Shaping a nanobody against a bacterial glycosyl transferase family protein

A tryptophan ends the target chain, beside a hydrophobic helix that the nanobody covers. The target is a bacterial glycosyl transferase family 28 C-terminal domain-containing protein. Nothing here was measured; all structures and binding outcomes are computed.

Target: MIFVTVGSRNYPFDRLFKRLDALYEDGTLTESMFAQIGTSTYKPKNYDFKEFVSPEEFVELIEKADIVVTHGASGSIMKALNAGKKVIAVTRLEKYGEHINDHQIQNNEAFSSNKYVLMADLELDDLGECFKKIYNGTADIVPWENKDPLAIVKMIDKFIQENW

Starting nanobody: QVQLVESGGGLVQPGGSLRLSCVASGFTYRPFSIDVMGWFRQAPGKEREGLSLIIDFDGTITSYSDSVKGRFTISRDNAKNTVYLQMNSLKPEDTAVYYCVALRFTPDEDYVYWGQGTQVTVSS

Predicted starting complex, target first:
Amino acid sequence: MIFVTVGSRNYPFDRLFKRLDALYEDGTLTESMFAQIGTSTYKPKNYDFKEFVSPEEFVELIEKADIVVTHGASGSIMKALNAGKKVIAVTRLEKYGEHINDHQIQNNEAFSSNKYVLMADLELDDLGECFKKIYNGTADIVPWENKDPLAIVKMIDKFIQENW
Amino acid sequence: QVQLVESGGGLVQPGGSLRLSCVASGFTYRPFSIDVMGWFRQAPGKEREGLSLIIDFDGTITSYSDSVKGRFTISRDNAKNTVYLQMNSLKPEDTAVYYCVALRFTPDEDYVYWGQGTQVTVSS
Repeated sequence: MIFVTVGSRNYPFDRLFKRLDALYEDGTLTESMFAQIGTSTYKPKNYDFKEFVSPEEFVELIEKADIVVTHGASGSIMKALNAGKKVIAVTRLEKYGEHINDHQIQNNEAFSSNKYVLMADLELDDLGECFKKIYNGTADIVPWENKDPLAIVKMIDKFIQENW
Repeated sequence: QVQLVESGGGLVQPGGSLRLSCVASGFTYRPFSIDVMGWFRQAPGKEREGLSLIIDFDGTITSYSDSVKGRFTISRDNAKNTVYLQMNSLKPEDTAVYYCVALRFTPDEDYVYWGQGTQVTVSS
């Protein structure tokens, strides 16, 4: 199963959900998906969705998933990684009205540069390729060691330095 | 609204001790967040340096930079919503403005909060 989460803030991320539908329509995706779409107004056609999930549902959906597609919120990314999931990070952009700023770029790049996530390009043009790399076992990602305190300390230190 | 207020800075002689406090008003428990509190410093003409963190994620993690390990101790009192930095064996190179930081990582957003800083001067 694929779990997609974009949080519950008052910013839509419609272009992600349209792109995911296109990946079902072109045959790239065939497995089941559950999407938390937040305040997005686009209605997915090819997969199950819900606007909001409880904190308990969020944990359950992560545990069920093989792949987690998440926006650039560090809490969502780290929870998925700590559960041992393959993560595709997608980036909300200010220019599309998806976030108040572009901080998700730096946030996703921090995880991607350490090879913890596969970061889709900012326009989502390679999202299909991100899935194919995971399915083929060719994704350039390494396991997140949930007992390695240095990994989480390094990520937090980098976040702090970039937001000083 | 979250506000961090540092206290306990001042002038101290080399070899002395200080205890910094940071009260994080409004930084109250939220379910399913990853919470971090910590201390940074910045000396004149130098880059900001991370000193110590307390991280609440699958358990509690404490870290120290090599420059302060063994001399500084971070601690926290959750009932008072306060984080401390006990600074021992102070040296002139510890002279800096000391900042408290708090972070909250949620599935929705990342939040970062900084205090205004407190001056520590180590001079004979």

Numbering runs sequentially along each chain, without an antibody scheme. Residues belong to the binder unless marked as the target's. Each design modifies the current lead, initially the starting nanobody.

Is binding better after F57Y and E109D, or not?

Prediction: Not. It's worse. In CDR2, Phe57 rests against target Met78, Asn82 and Ile152, whereas Tyr57 finds no stable partner, perhaps because its hydroxyl suits this largely nonpolar patch poorly. In CDR3, the shorter Asp109 keeps the salt bridge to target Arg9. Neither edit is kept.

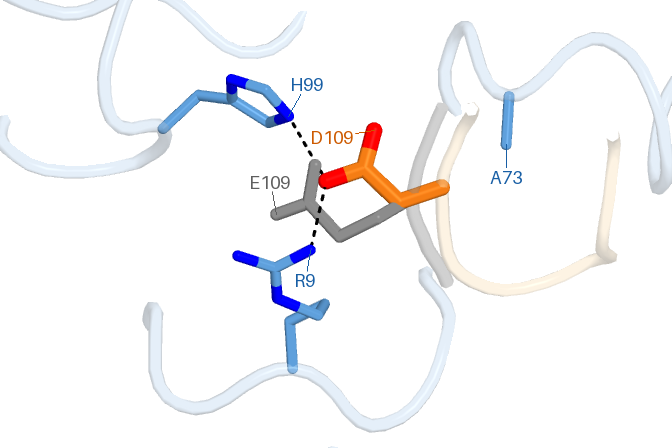
E109D, with the old side chain gray, the new one orange, and target Arg9, Ala73 and His99 blue. Here and below, any dashes link polar atoms that lie close in one sampled model; the text goes by what most predictions agree on, which may be fewer bonds.

Is the P107T, E109T design better, worse, or the same as the current lead?

Prediction: About the same. Thr107 preserves proline's contacts with target Phe58 and His71 and adds target Ser76. Thr109 gives up the salt bridge to target Arg9, so either that bridge is dispensable or the edits offset each other. The lead stands.

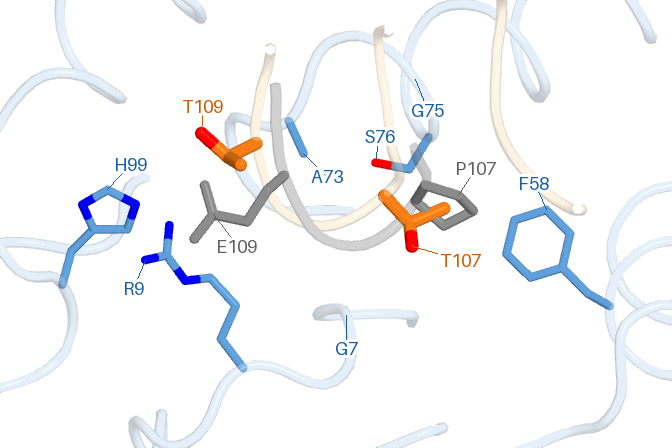
P107T and E109T near target Arg9, Phe58 and Ser76.

Does F32D weaken or strengthen the binder's grip?

Prediction: Strengthens it. In CDR1, Asp32 stays on target Pro55 and trades target Val59 for Phe58. Neighboring Pro31 gains contact with target Pro55 and Glu56, plus a backbone hydrogen bond to target Lys79. Removing the bulky ring may let the loop settle closer. F32D is kept.

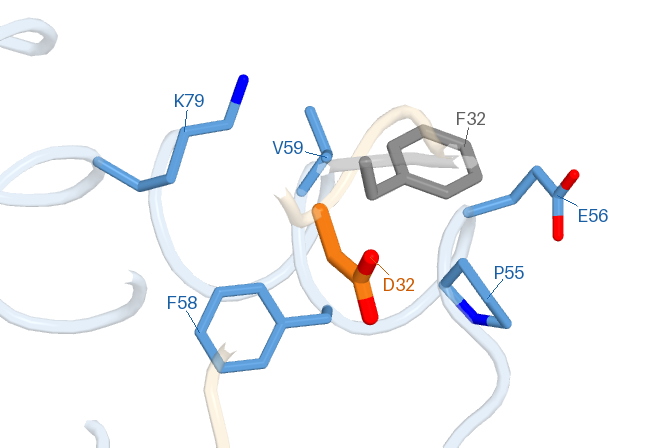
F32D near target Pro55, Phe58, Val59 and Lys79.

Is binding better after V112A, or not?

Prediction: Not better; essentially unchanged. Val112 has no persistent contact in the current lead, while alanine meets target Phe159. This CDR3 position seems to accept either small side chain, and valine stays.

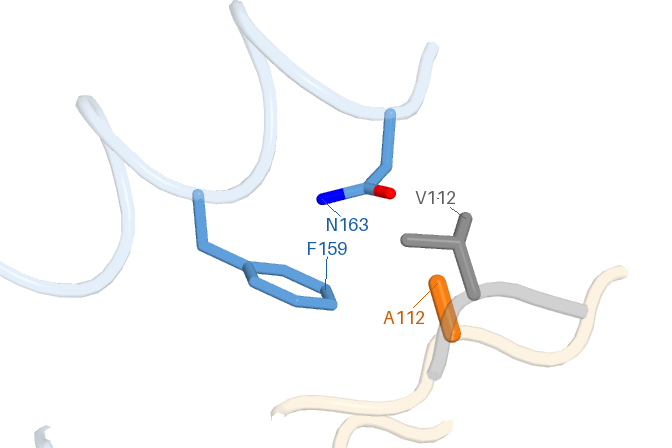
V112A beside target Phe159 and Asn163.

Is the I34V, F57I design better, worse, or the same?

Prediction: Better. Val34 retains target Met78 and adds target Lys79. Ile57 keeps target Asn82 and Ile152, reaches target Met78, and hydrogen bonds through its backbone to that asparagine. Asp58 also forms a salt bridge with target Lys79. Smaller hydrophobic side chains may fit more snugly here, and both edits carry forward.

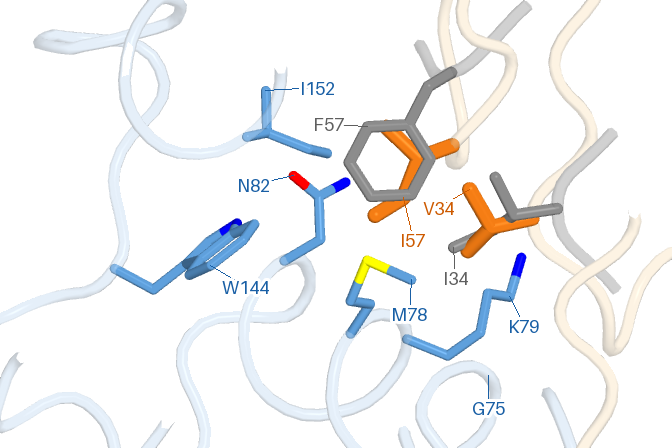
F57I and I34V around target Met78, Lys79, Asn82 and Ile152.

Do P31I, R104Q and V112A weaken or strengthen the grip?

Prediction: They strengthen it. Ile31 exchanges target Glu56 for Val59, a plausible hydrophobic match, while holding on to target Pro55 and Lys79. Position 104 has no lasting contact before or after, and Ala112 only grazes target Phe159 where valine met it and target Asn163. All three edits join the lead, their shares unresolved.

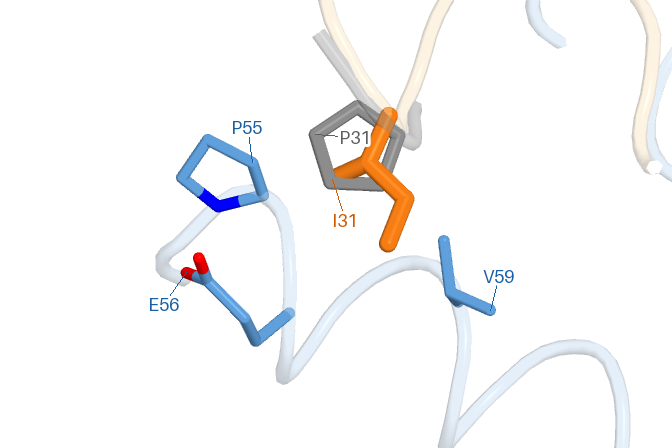
P31I beside target Pro55, Glu56 and Val59.

Is binding better after I31P and I57F, or not?

Prediction: Not. It's worse. Pro31 leaves target Val59, and Phe57 loses target Met78 and the backbone bond to target Asn82. Asp58's salt bridge disappears too, suggesting that the ring displaces its neighbors. Both isoleucines stay.

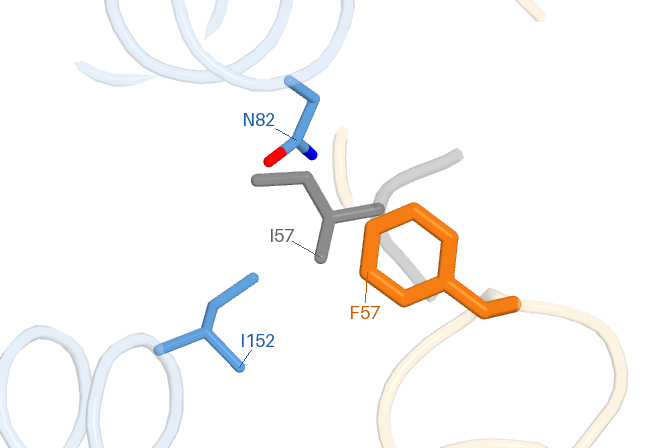
I57F near target Asn82 and Ile152, with the old binder laid onto the new pose.

Is the D32E, I55V, D58I design better, worse, or the same?

Prediction: Far worse. The longer Glu32 slips off target Pro55 and Phe58, and the shorter Val55 loses target Ile152 and Val153. Ile58 finds target Trp144, Lys147 and Ile152 but cannot pair with the charge of target Lys79. The new packing apparently fails to cover these losses, and the edits are dropped.

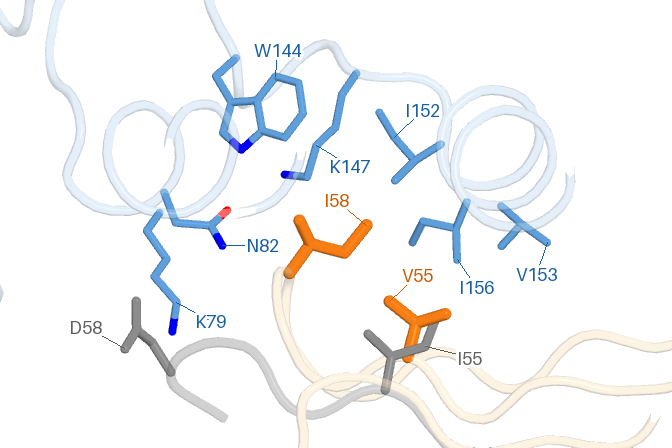
I55V and D58I among target Lys79, Trp144, Ile152 and Val153.

Do D58G, L103A and A112V weaken or strengthen the grip?

Prediction: Neither; it is essentially unchanged. Gly58 forfeits the salt bridge, Ala103 keeps target Ile160 but loses target Phe159, and Val112 reaches target Ile160 and Asn163. The bridge may therefore be expendable, or the new packing may compensate. The lead stands.

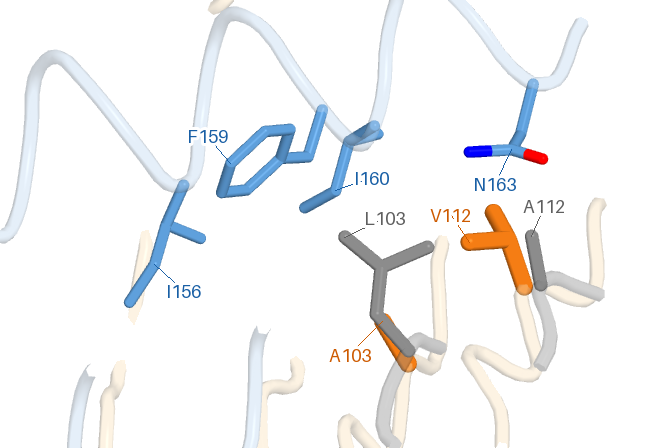
L103A and A112V near target Phe159, Ile160 and Asn163.

Is binding better after D56E and L103A, or not?

Prediction: Better, yes. Ala103 again releases target Phe159, but now Val101 meets target Ile160 and Trp164, and framework Phe40 adds target Gln161. Trimming leucine may let the helix approach. Position 56 has no stable contact either way, so contacts cannot explain any part it plays. Both edits are kept.

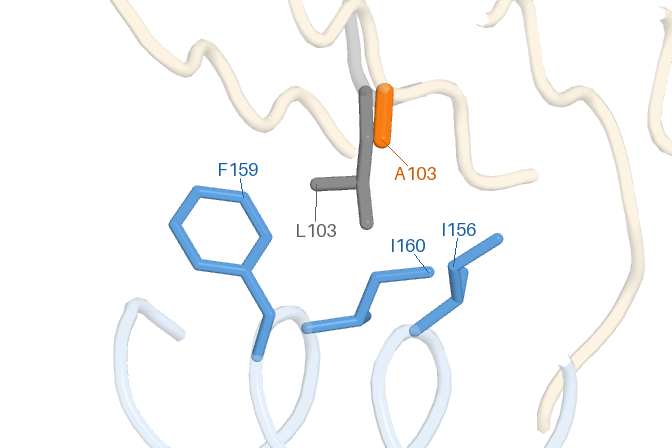
L103A beside target Ile156, Phe159 and Ile160.

Is the I57T, A103W, D108W design better, worse, or the same?

Prediction: Far worse. Polar Thr57 hydrogen bonds to target Asn82 but sheds isoleucine's packing. Asp108 nestles against the target's Gly7 to Arg9 loop, bonding to the backbone and side chain of target Ser8; tryptophan, lacking that carboxylate, merely brushes the loop. Although Trp103 adds target Asn163, no edit is kept.

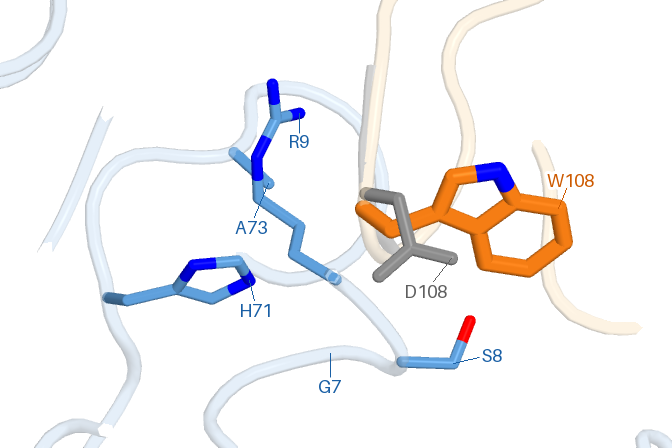
D108W near target Gly7, Ser8 and Arg9.

Do D32L, V36I and Y111I weaken or strengthen the grip?

Prediction: They weaken it. Their own contacts hardly explain why: Leu32 still meets target Pro55 and Phe58, Ile36 still meets target Ile156, and position 111 remains peripheral. Elsewhere, Ile31 loses target Val59 and Val101 loses target Trp164, which suggests a shift in seating. The lead stands.

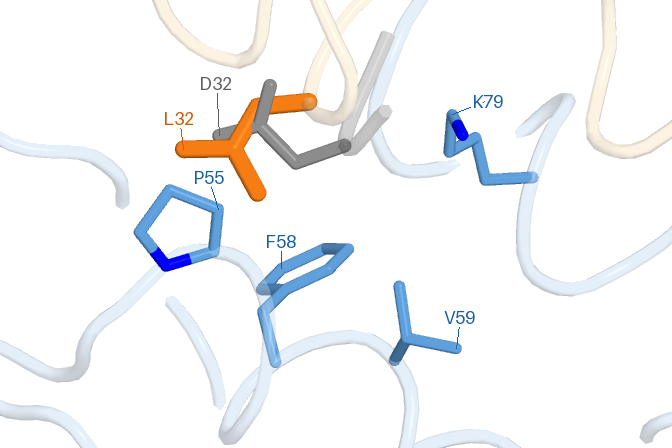
D32L near target Pro55, Phe58 and Val59.

Is binding better after V34Q, L53N and T106H, or not?

Prediction: Not. It's much worse. Gln34 keeps target Met78 but loses target Lys79. Asn53 swaps packing against target Ile156 for a hydrogen bond to target Asp157, while His106, like threonine, only skims the surface. Polar amides are probably poor substitutes along this hydrophobic stretch. The edits are discarded.

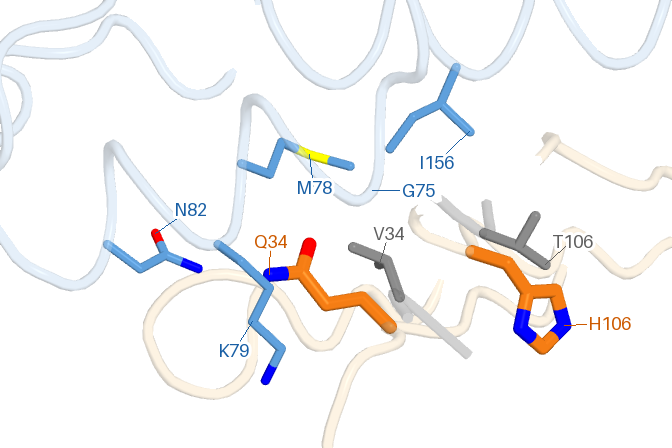
V34Q and T106H near target Gly75, Met78 and Lys79.

Is the I57Y, A112V design better, worse, or the same?

Prediction: Far worse. Tyr57 retains target Asn82 and Ile152 but loses the backbone bond, along with target Met78 and Lys79. Position 112 moves from target Phe159 to Asn163. Since exchanging valine for alanine alone makes little difference earlier, tyrosine is the likelier cause. Neither edit is kept.

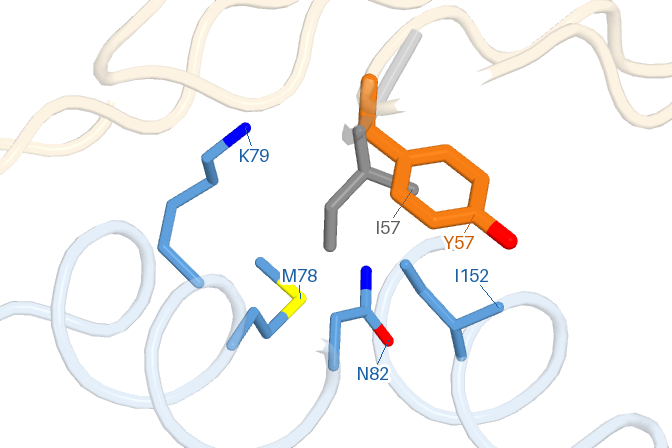
I57Y among target Met78, Lys79, Asn82 and Ile152.

Do F105H, T106I and D108E weaken or strengthen the grip?

Prediction: They weaken it greatly. This design cannot be placed reliably on the target, so its contacts are unknown. In the current lead, Phe105 spans target Ser74, Met78, Ile156 and Phe159, Thr106 is marginal, and Asp108 bonds to target Ser8. A more polar ring and a longer acid could upset those fits. The lead stands.

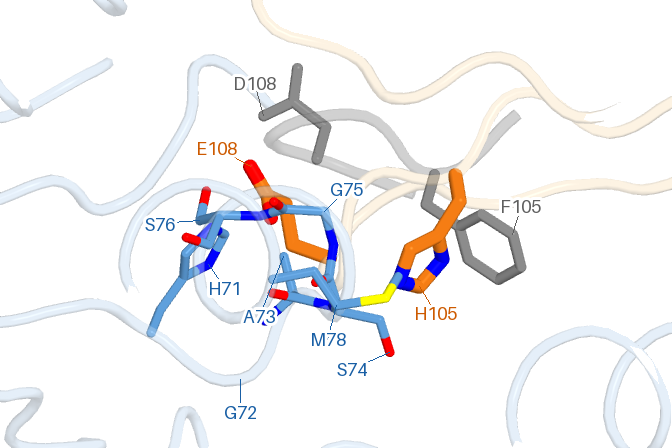
D108E and F105H near target His71, Ser74 and Met78, with the variant laid onto the earlier design's pose.

The best design carries P31I, F32D, I34V, D56E, F57I, L103A, R104Q and V112A. It is predicted to bind far better than the start, with a confidently modelled interface.

Final nanobody: QVQLVESGGGLVQPGGSLRLSCVASGFTYRIDSVDVMGWFRQAPGKEREGLSLIIEIDGTITSYSDSVKGRFTISRDNAKNTVYLQMNSLKPEDTAVYYCVAAQFTPDEDYAYWGQGTQVTVSS

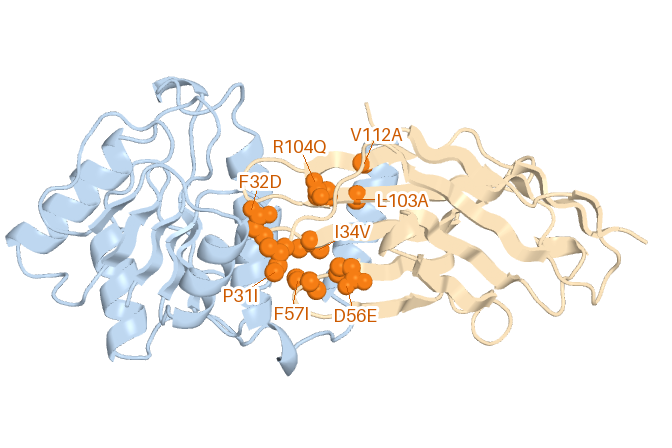
The final complex, with the target pale blue, the binder pale orange, and side chains that differ from the start as orange spheres.

The predictions favor compact hydrophobic side chains: Ile57 and Val34 around target Met78 and Lys79, Ile31 against target Val59, and Ala103 beside target Ile160. They also favor aspartate over phenylalanine at 32, the only gain traced to a single edit.

The modelled interface further rests on nonpolar Leu53, Ile55 and Phe105 around target Ile156, framework aromatics around target Trp164, and the short acid Asp108 at target Ser8. Positions 109 and 112 appear more forgiving. On the evidence of combined edits, the predictions favor avoiding aromatic or polar residues at 57, polar replacements at 34, 53 and 105, and larger side chains at 32 and 108.